Q: The target is an Ig-like domain-containing protein from Epibacterium ulvae, possibly a single domain of it, with this sequence: MKKLFLATVLVISSVAAAQSETYRCKFHDPGRYNTIPKEVLVKVAPNNAGAEVVDPILLSERQAPKAARFVDNNSKLLRVRWRVDGATFRGGAKSDMDFSMVYRKARNRASITLTIANFDNTDSGTGHCVLE

The starting design is an 87-residue minibinder: MKEEIKKMSISEIVELVLKALAKMKDEENKETLKDVEEVAKEQNEELAEKFKKVVSLVKKSAENGGYYDEEIQSAWLEFVLELFKTQ

In silico complex, binder last:
């Protein structure tokens, strides 16, 4: 039993900041350039206060969860954008990867797009999420 | 360093673990990983089991070139998911 249960009682009195939500999203296809992750985790703070993203690319670059650059979580959709800084590509080149994901809750359909800095190509994929 | 780990945020724990995994042959990092496992056991058994799986898989990978393959990626995400659930 953690001492934070006293804070939990106070949080009940402050209903607006009750709980984070964590979405586990799986994507069916690695994309044209094999850059779309198979799975990501998105933890969204209450009231769109922020989000953290974990993906396998962050792991391979040995980076901690990434703070989302944008989050909008409402009854219809979850939209989140994040960047993996300095990702290593074939040949040793490094570039930033800008991801944008939209999860449409009623249809349980997620879409993800990737733009790689300094490259003219994009990648994309589709999948679904589960609210954990 | 168990007391320090108990006070860490999820992001701090993940960063600590990633650094220790990257150089897990160093005795200091082995001790760090052991301390994280022990703190995880105090919180819940499933968190500790998921952590142990990550360490085991990364240890095998280090013996074979150090790749973080799909199995390690999956285990890592399961561990982080369990961390998210336990705060």
């Amino acid at each position: 039993m953690k001492k934070l249960f006293l804070a939990t009682v106070l949080v009940i009195s402050s209903v607006a900041a009750a709980q984070s939500e964590t979405y586990r999203c799986k994507f069916h296809d690695p994309g044209r350039y094999n850059t779309i992750p198979k799975e990501v985790l998105v933890k969204v703070a209450p009231n769109n206060a922020g989000a953290e993203v974990v993906d396998p690319i962050l792991l391979s670059e040995r980076q901690a969860p990434k703070a989302a650059r944008f989050v909008d979580n409402n009854s219809k959709l979850l939209r989140v954008r994040w960047r993996v800084d300095g990702a290593t590509f074939r040949g040793g080149a490094k570039s930033d990867m800008d991801f944008s994901m939209v999860y449409r809750k009623a249809r349980n359909r997620a879409s993800i797009t990737l733009t790689i800095a300094n490259f003219d190509n994009t990648d994309s994929g589709t999948g679904h999420c589960v609210l954990e | 360093m168990k007391e320090e780990i108990k006070k860490m945020s999820i992001s701090e724990i993940v960063e600590l673990v990633l650094k220790a995994l990257a150089k897990m042959k160093d005795e200091e990092n082995k001790e760090t990983l052991k301390d994280v496992e022990e703190v995880a056991k105090e919180q819940n058994e499933e968190l500790a089991e998921k952590f142990k799986k990550v360490v085991s898989l990364v240890k095998k990978s280090a013996e074979n070139g150090g790749y973080y393959d799909e199995e390690i990626q999956s285990a890592w995400l399961e561990f982080v998911l369990e961390l998210f659930k336990t705060q």

Where do they meet?

A: The target offers a strand surface, where hydrophobic Leu41 and Val54 lie among charged Arg24, Glu39, Lys43 and Glu52. Nearby are a helix bearing Pro56, Leu59 and Ser60, and a loop from Arg62 to Pro65. The binder's fifth helix covers the strands with Leu77, Val80, Leu81 and Phe84, while its second helix meets the loop through Val14 and Leu18. All structures and binding effects here are computed, not measured.

Q: Tell me whether E70R affects how the binder binds the target.

A: It seems to: predicted binding weakens. Glu70, on the binder's fifth helix, forms a salt bridge with the target's Lys38. Arginine still touches that lysine but sets one positive charge against another, which probably explains the loss. The starting design remains the running best.

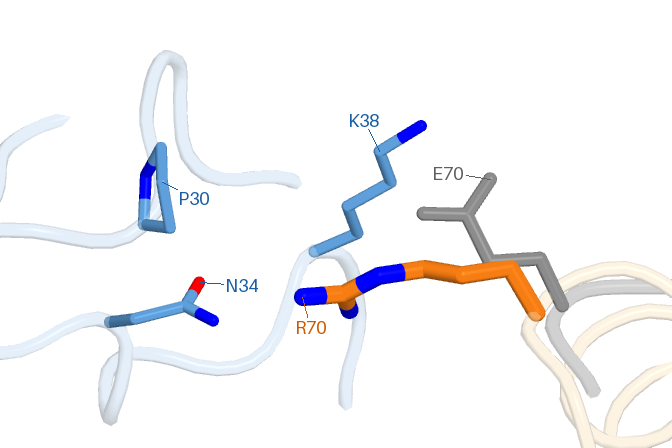
E70R near the target's Pro30, Asn34 and Lys38, with the old side chain gray, the new one orange and target residues blue. The close-ups each come from a single predicted structure, whose polar contacts are dashed; the text follows the consensus of the predictions, so the two can differ.

Q: Is the A22E variant a stronger binder?

A: Yes, it is predicted to be stronger. Ala22, on the binder's second helix, only grazes the target's Arg62, and the glutamate makes no lasting contact. Elsewhere, the binder's Phe84 reaches the target's Thr22, while Glu70 loses its close fit against the target's Lys38. A negative charge near Arg62 might help, but the contacts don't establish a cause. A22E enters the running best.

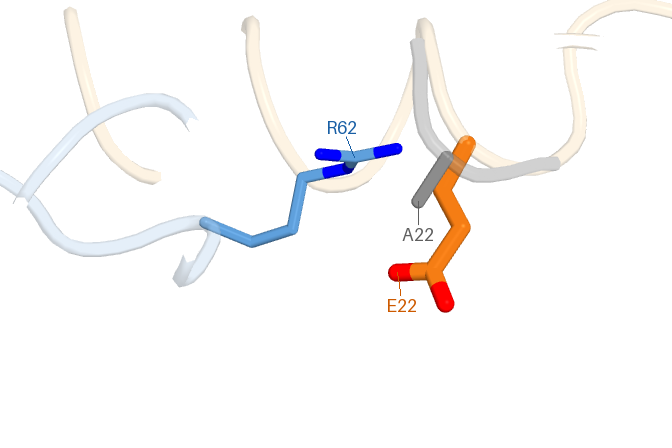
A22E beside the target's Arg62.

Q: How would W76L change the binder's engagement with the target?

A: It greatly strengthens modelled engagement. Both side chains, on the fifth helix, rest against the target's Leu59, but their surroundings differ. The binder's Leu77 takes up contact with Leu59 as Tyr68 and Gln73 give it up, while Glu22 reaches the target's Arg62 and Phe84 its Val42. Replacing the bulky ring may let the helix settle better. W76L is carried forward alongside A22E.

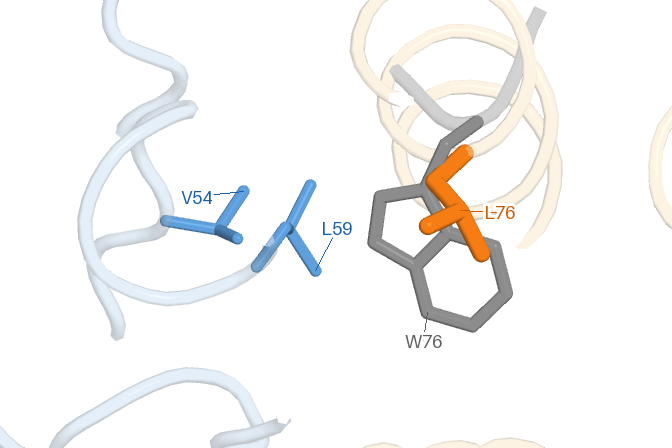
W76L with the target's Val54 and Leu59.

Q: Tell me whether L18H affects binding.

A: It doesn't appear to in the predictions. Leu18, on the second helix, lies against the target's Arg62 and Gln63. Histidine keeps both contacts and adds a hydrogen bond to the Gln63 backbone. However, the binder's Phe84 loses a backbone hydrogen bond to the target's Lys43, among other shifts, so gains and losses may cancel. The running best keeps leucine.

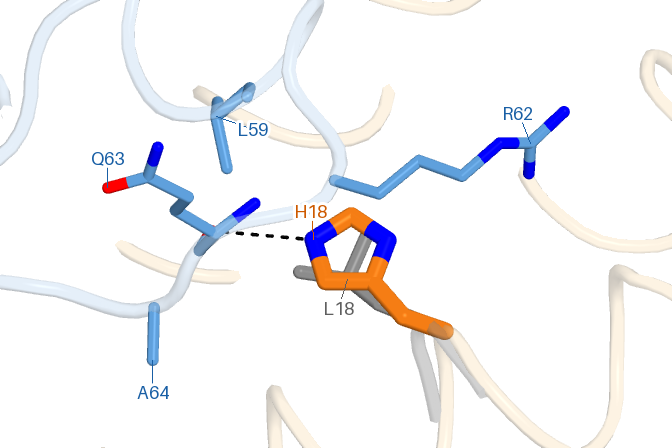
L18H among the target's Leu59, Arg62, Gln63 and Ala64.

Q: Is the I10E variant a stronger binder?

A: No, it is expected to be weaker. Ile10, on the second helix, just brushes the target's Lys43 and Glu52. Glutamate forms a salt bridge with the first but sits close to the like charge of the second. The binder's Phe84 also loses the target's Leu41 and Val42, and Ser11 its hydrogen bond to the target's Pro65. These costs seem to outweigh the new bridge, and Ile10 stays.

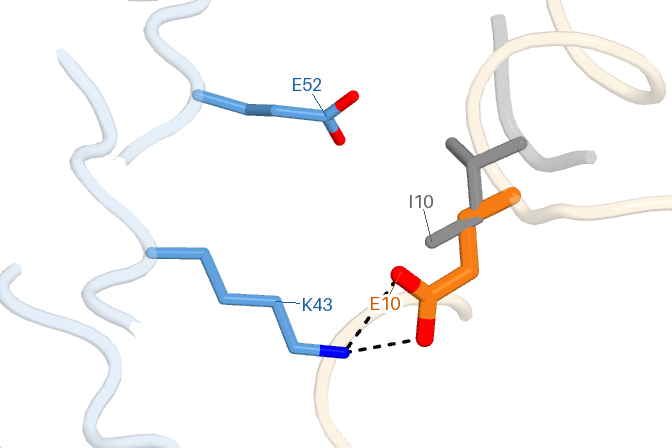
I10E near the target's Lys43 and Glu52.

Q: How would N64Y+F84W change engagement?

A: The pair weakens predicted engagement and is dropped. Position 64, on the binder's fourth helix, has no stable target contact with either residue. Phe84, on the fifth, nestles among the target's Thr22, Leu41, Val42, Lys43, Glu52, Val54 and Pro65. Tryptophan keeps these neighbours, trading the backbone hydrogen bond to Lys43 for a hydrogen bond to Glu52. Despite gains farther up the helix, the binder's Lys85 loses its salt bridge to the target's Glu132, and Ser11 its bond to Pro65. The larger ring may displace its neighbours, but neither mutation is isolated.

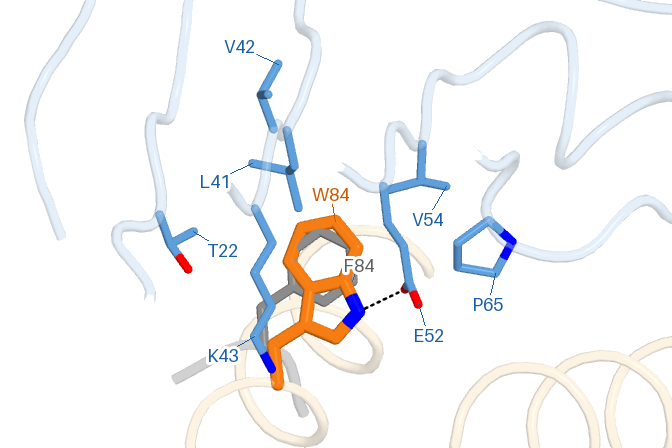
F84W amid the target's Thr22, Leu41, Val42, Lys43, Glu52, Val54 and Pro65.

Q: Tell me whether S11A affects binding.

A: Computed binding barely moves. Ser11, on the second helix, hydrogen bonds to the target's Glu52 and the backbone of Pro65. Alanine lacks the hydroxyl and only skims that area. These bonds may be worth little because water can satisfy the same groups. The running best is unchanged.

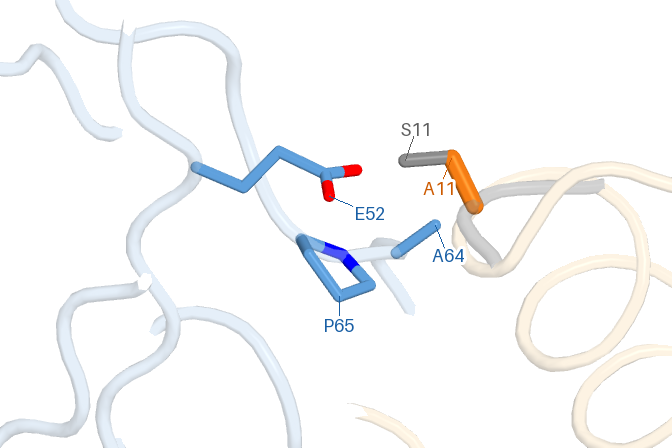
S11A near the target's Glu52, Ala64 and Pro65.

Q: Is the Q73E variant a stronger binder?

A: No, it is predicted to bind about as well. Gln73, on the fifth helix, leans on the target's Pro56. Glutamate makes only glancing contact with Pro56, Leu59 and Ser60, none of which offers an opposite charge. The binder's Glu22 also leaves the target's Arg62. Neither polar side chain seems to get much from this patch, and the mutation is not kept.

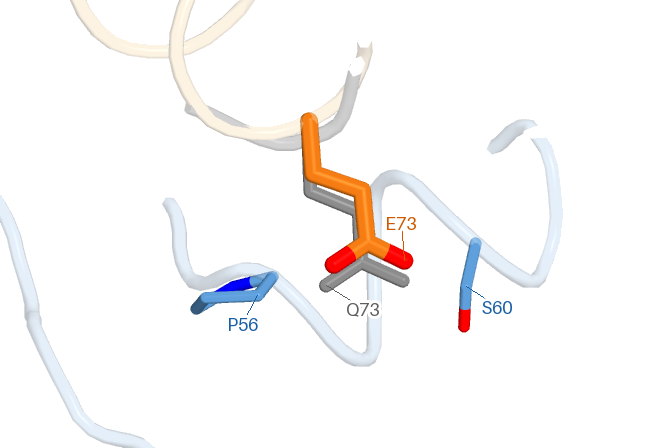
Q73E beside the target's Pro56 and Ser60.

Q: How would V14I+L81I change engagement?

A: It sharply weakens modelled engagement. The binder's Val14 fits against the target's Ala64 and Pro65, whereas the larger isoleucine hardly touches them. At binder position 81, isoleucine keeps the target's Leu41 and Glu132 but loses Arg24. The binder's Ser11 loses both hydrogen bonds, although Glu15 gains a salt bridge to the target's Arg62. Both mutations preserve hydrophobicity, so shape is the likely problem, though the blame can't be divided. Neither is retained.

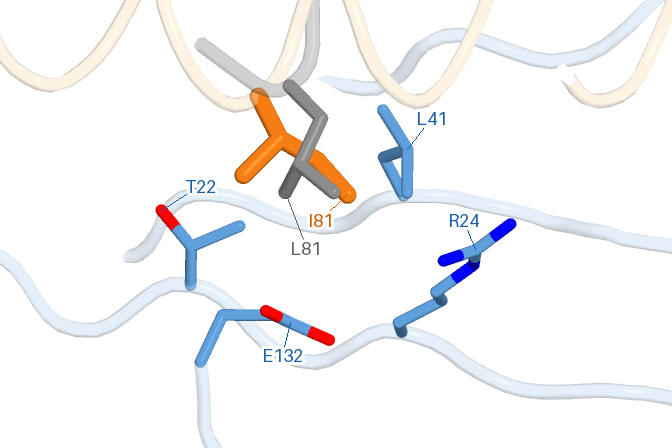
L81I with the target's Thr22, Arg24, Leu41 and Glu132.

Q: Tell me whether Q87W affects binding.

A: It doesn't appear to, going by the predictions. Gln87, the binder's terminal residue, makes a backbone hydrogen bond to the target's Lys43. Tryptophan holds no lasting contact. A chain end is often mobile, which may explain why the bond counts for little. Gln87 stays.

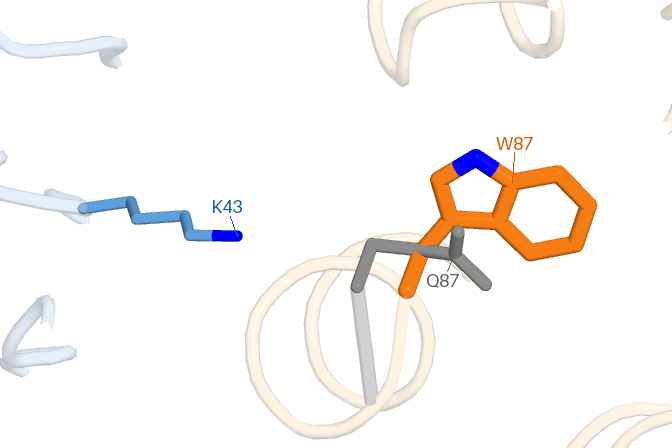
Q87W near the target's Lys43.

Q: Is the L18F variant a stronger binder?

A: No, its expected binding is about the same. Phenylalanine keeps leucine's contacts with the target's Arg62 and Gln63 and extends to Leu59, while the binder's Glu22 loses Arg62. There seems to be room for a ring here, but filling it earns no clear benefit. The running best stands.

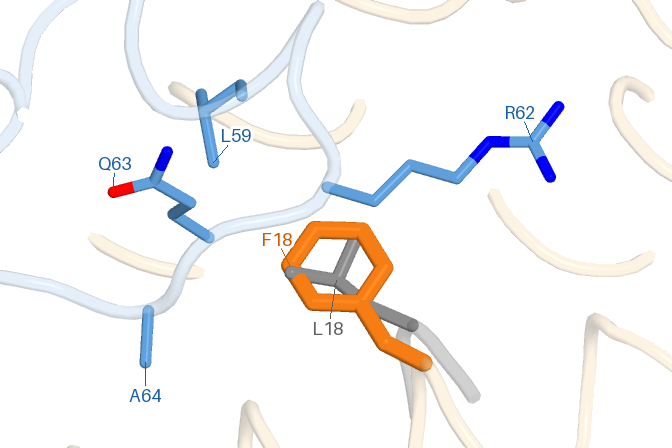
L18F among the target's Leu59, Arg62, Gln63 and Ala64.

Q: How would E70N change engagement?

A: It leaves predicted engagement essentially unchanged. Neutral asparagine gives up the salt bridge to the target's Lys38 and finds no replacement. Together with the earlier E70R result, this suggests that avoiding repulsion matters more here than making the bridge. Glu70 remains.

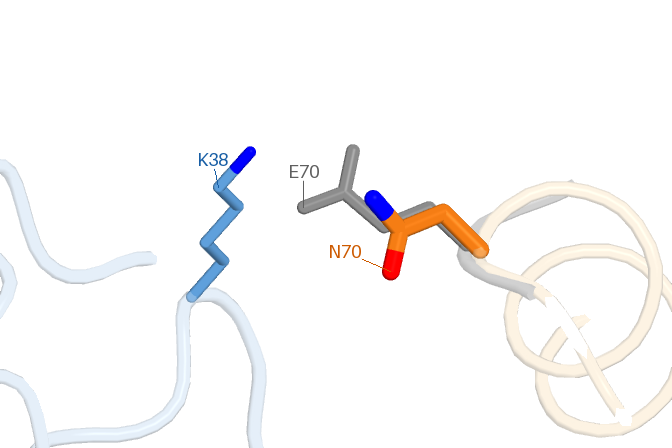
E70N beside the target's Lys38.

Q: Tell me whether E78R affects binding.

A: The modelling shows no clear effect. Glu78, on the fifth helix, pairs with the target's Arg24 but sits near its negative Glu39. Arginine switches partners and bridges to Glu39, while the binder's Leu81 loses contact with Arg24. With both charges available on the target, either sign seems acceptable. The running best keeps glutamate.

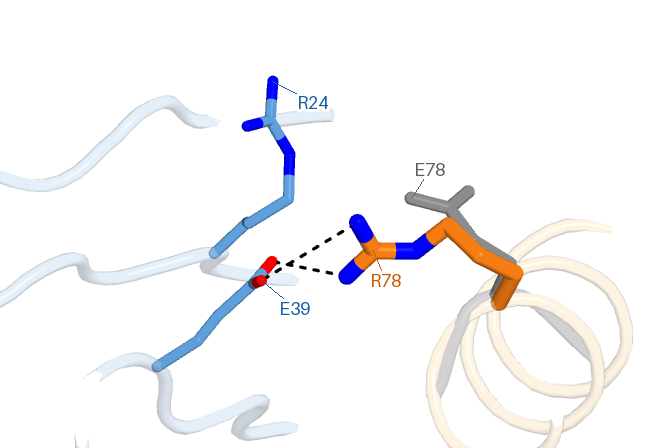
E78R with the target's Arg24 and Glu39.

Q: Is the L18Y+L76I variant a stronger binder?

A: No, it is computed to be weaker, and is set aside. Tyrosine keeps the target's Arg62 and Gln63 and adds a hydrogen bond to the Gln63 backbone. Isoleucine, like leucine, touches the target's Leu59. Elsewhere, the binder's Ser11, Glu22 and Leu77 each lose a contact, while Glu15 and Gln73 each gain one. Since other rings are tolerated at 18, isoleucine's branching near the helix backbone is a suspect, but tyrosine could also be responsible.

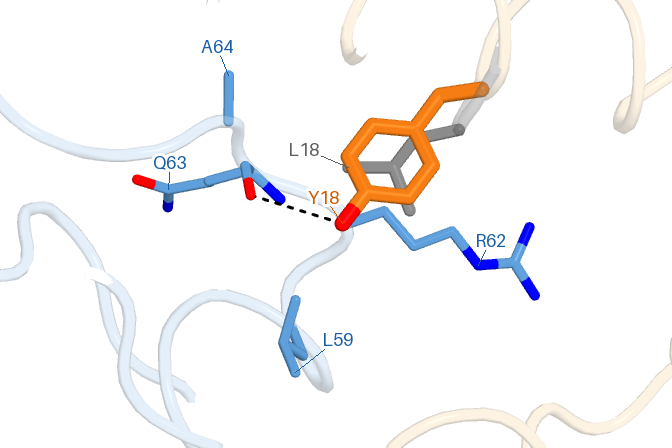
L18Y among the target's Leu59, Arg62, Gln63 and Ala64.

Q: How would L18H+Q73I change engagement?

A: It strengthens predicted engagement. Histidine again bonds to the backbone of the target's Gln63, and now touches Leu59 as well as Arg62. Where glutamine meets only the target's Pro56, isoleucine covers Pro56, Leu59 and Ser60, a good match for a largely nonpolar patch. This apparently outweighs a few lost contacts, including the binder's Leu77 with the target's Val54. L18H alone makes no clear difference, which points to Ile73, either by itself or in cooperation with histidine. Both join the running best.

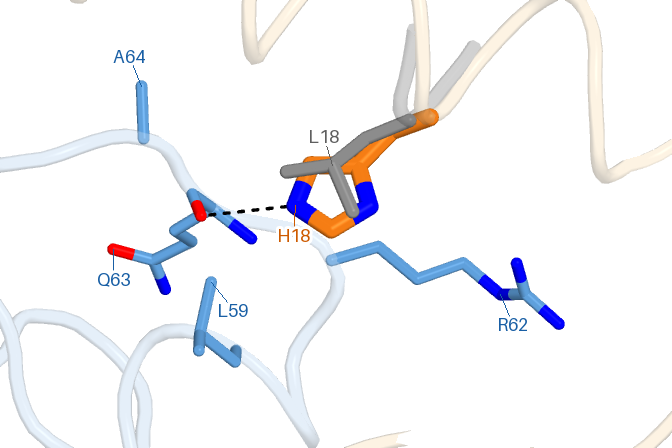
L18H, from the paired mutation, with the target's Leu59, Arg62, Gln63 and Ala64.

Q: Tell me whether Y67F affects binding.

A: It doesn't appear to change computed binding. Tyr67, in a binder loop, only grazes the target's Arg62, and phenylalanine has no steady contact. The hydroxyl seems to contribute little, and the running best is unaltered.

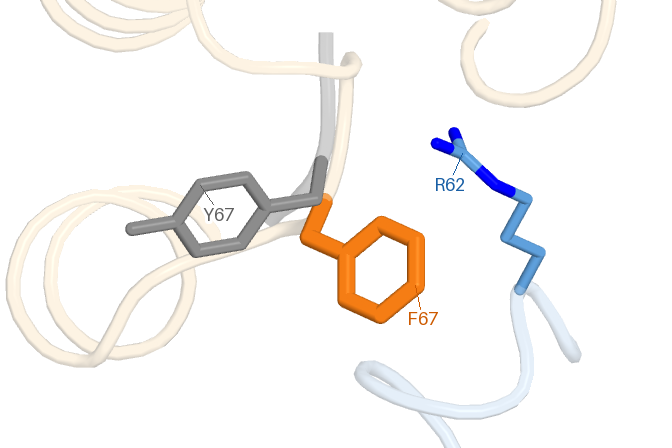
Y67F near the target's Arg62.

Q: Is the E15A variant a stronger binder?

A: No, it should bind about as well, according to the predictions. Glu15, on the second helix, rests against the target's Ala64, which the shorter alanine scarcely reaches. The binder's Leu77 also loses the target's Asp55. Neither contact looks essential, and Glu15 stays.

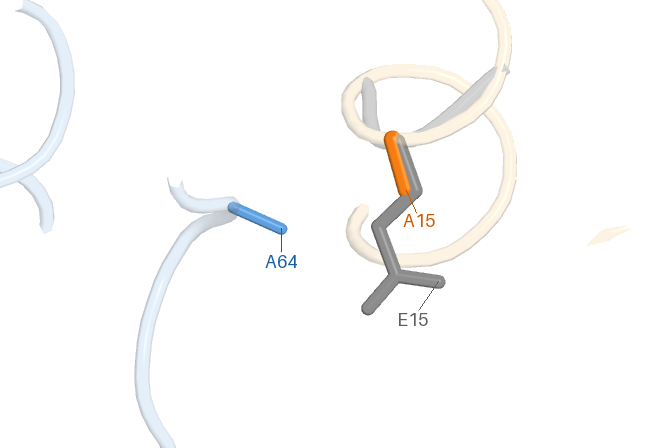
E15A beside the target's Ala64.

Q: How would S11A+E63K change engagement?

A: It leaves modelled engagement about level. Ala11 forfeits serine's hydrogen bond to the backbone of the target's Pro65, again without evident cost. Position 63, on the binder's fourth helix, makes no stable target contact with either charge. The binder's Glu22 regains the target's Arg62, to no clear benefit. Neither mutation is adopted.

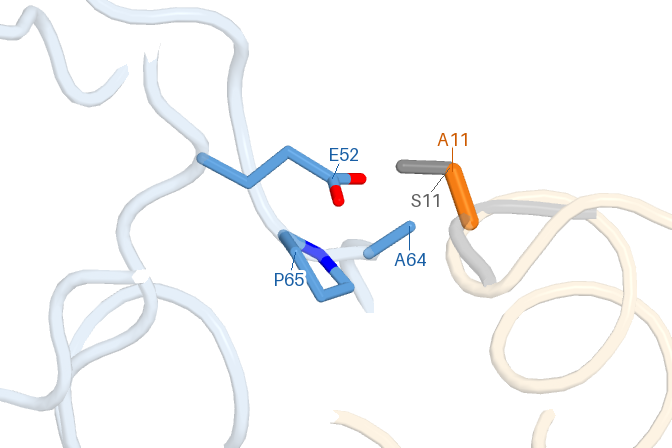
S11A, from the paired mutation, near the target's Glu52, Ala64 and Pro65.

Q: Which candidate is best overall?

A: The one carrying L18H+A22E+Q73I+W76L, which is predicted to bind far better than the start, with a confidently modelled interface: MKEEIKKMSISEIVELVHKALEKMKDEENKETLKDVEEVAKEQNEELAEKFKKVVSLVKKSAENGGYYDEEIISALLEFVLELFKTQ

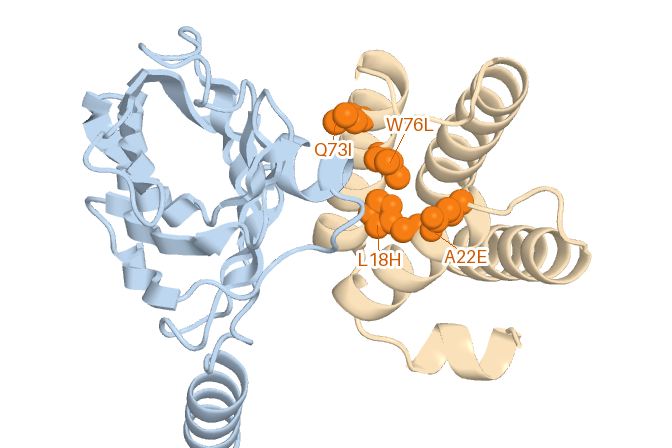
The final complex, with the target pale blue, the binder pale orange and side chains that differ from the start as orange spheres.

Q: What does this target want from a binder?

A: The predictions favor well-fitted hydrophobic side chains. The binder's Leu77, Val80, Leu81 and Phe84 cover the strands around the target's Leu41 and Val54, while Val14 meets its Ala64 and Pro65. Near the target's Leu59, they favor leucine over tryptophan at binder position 76, and isoleucine at 73, seen together with His18. Position 18 accepts leucine, histidine or phenylalanine against the target's loop. Glutamate is preferred to alanine at 22, for unclear reasons.

The polar rim is more forgiving: the hydrogen bonds from binder positions 11 and 87 seem dispensable, 70 can be acidic or neutral, and 78 takes either charge. The predictions argue against a positive charge facing the target's Lys38, or glutamate at binder position 10 beside its Glu52. They also suggest caution in reshaping Val14, Leu76, Leu81 or Phe84, though that evidence comes only from paired mutations.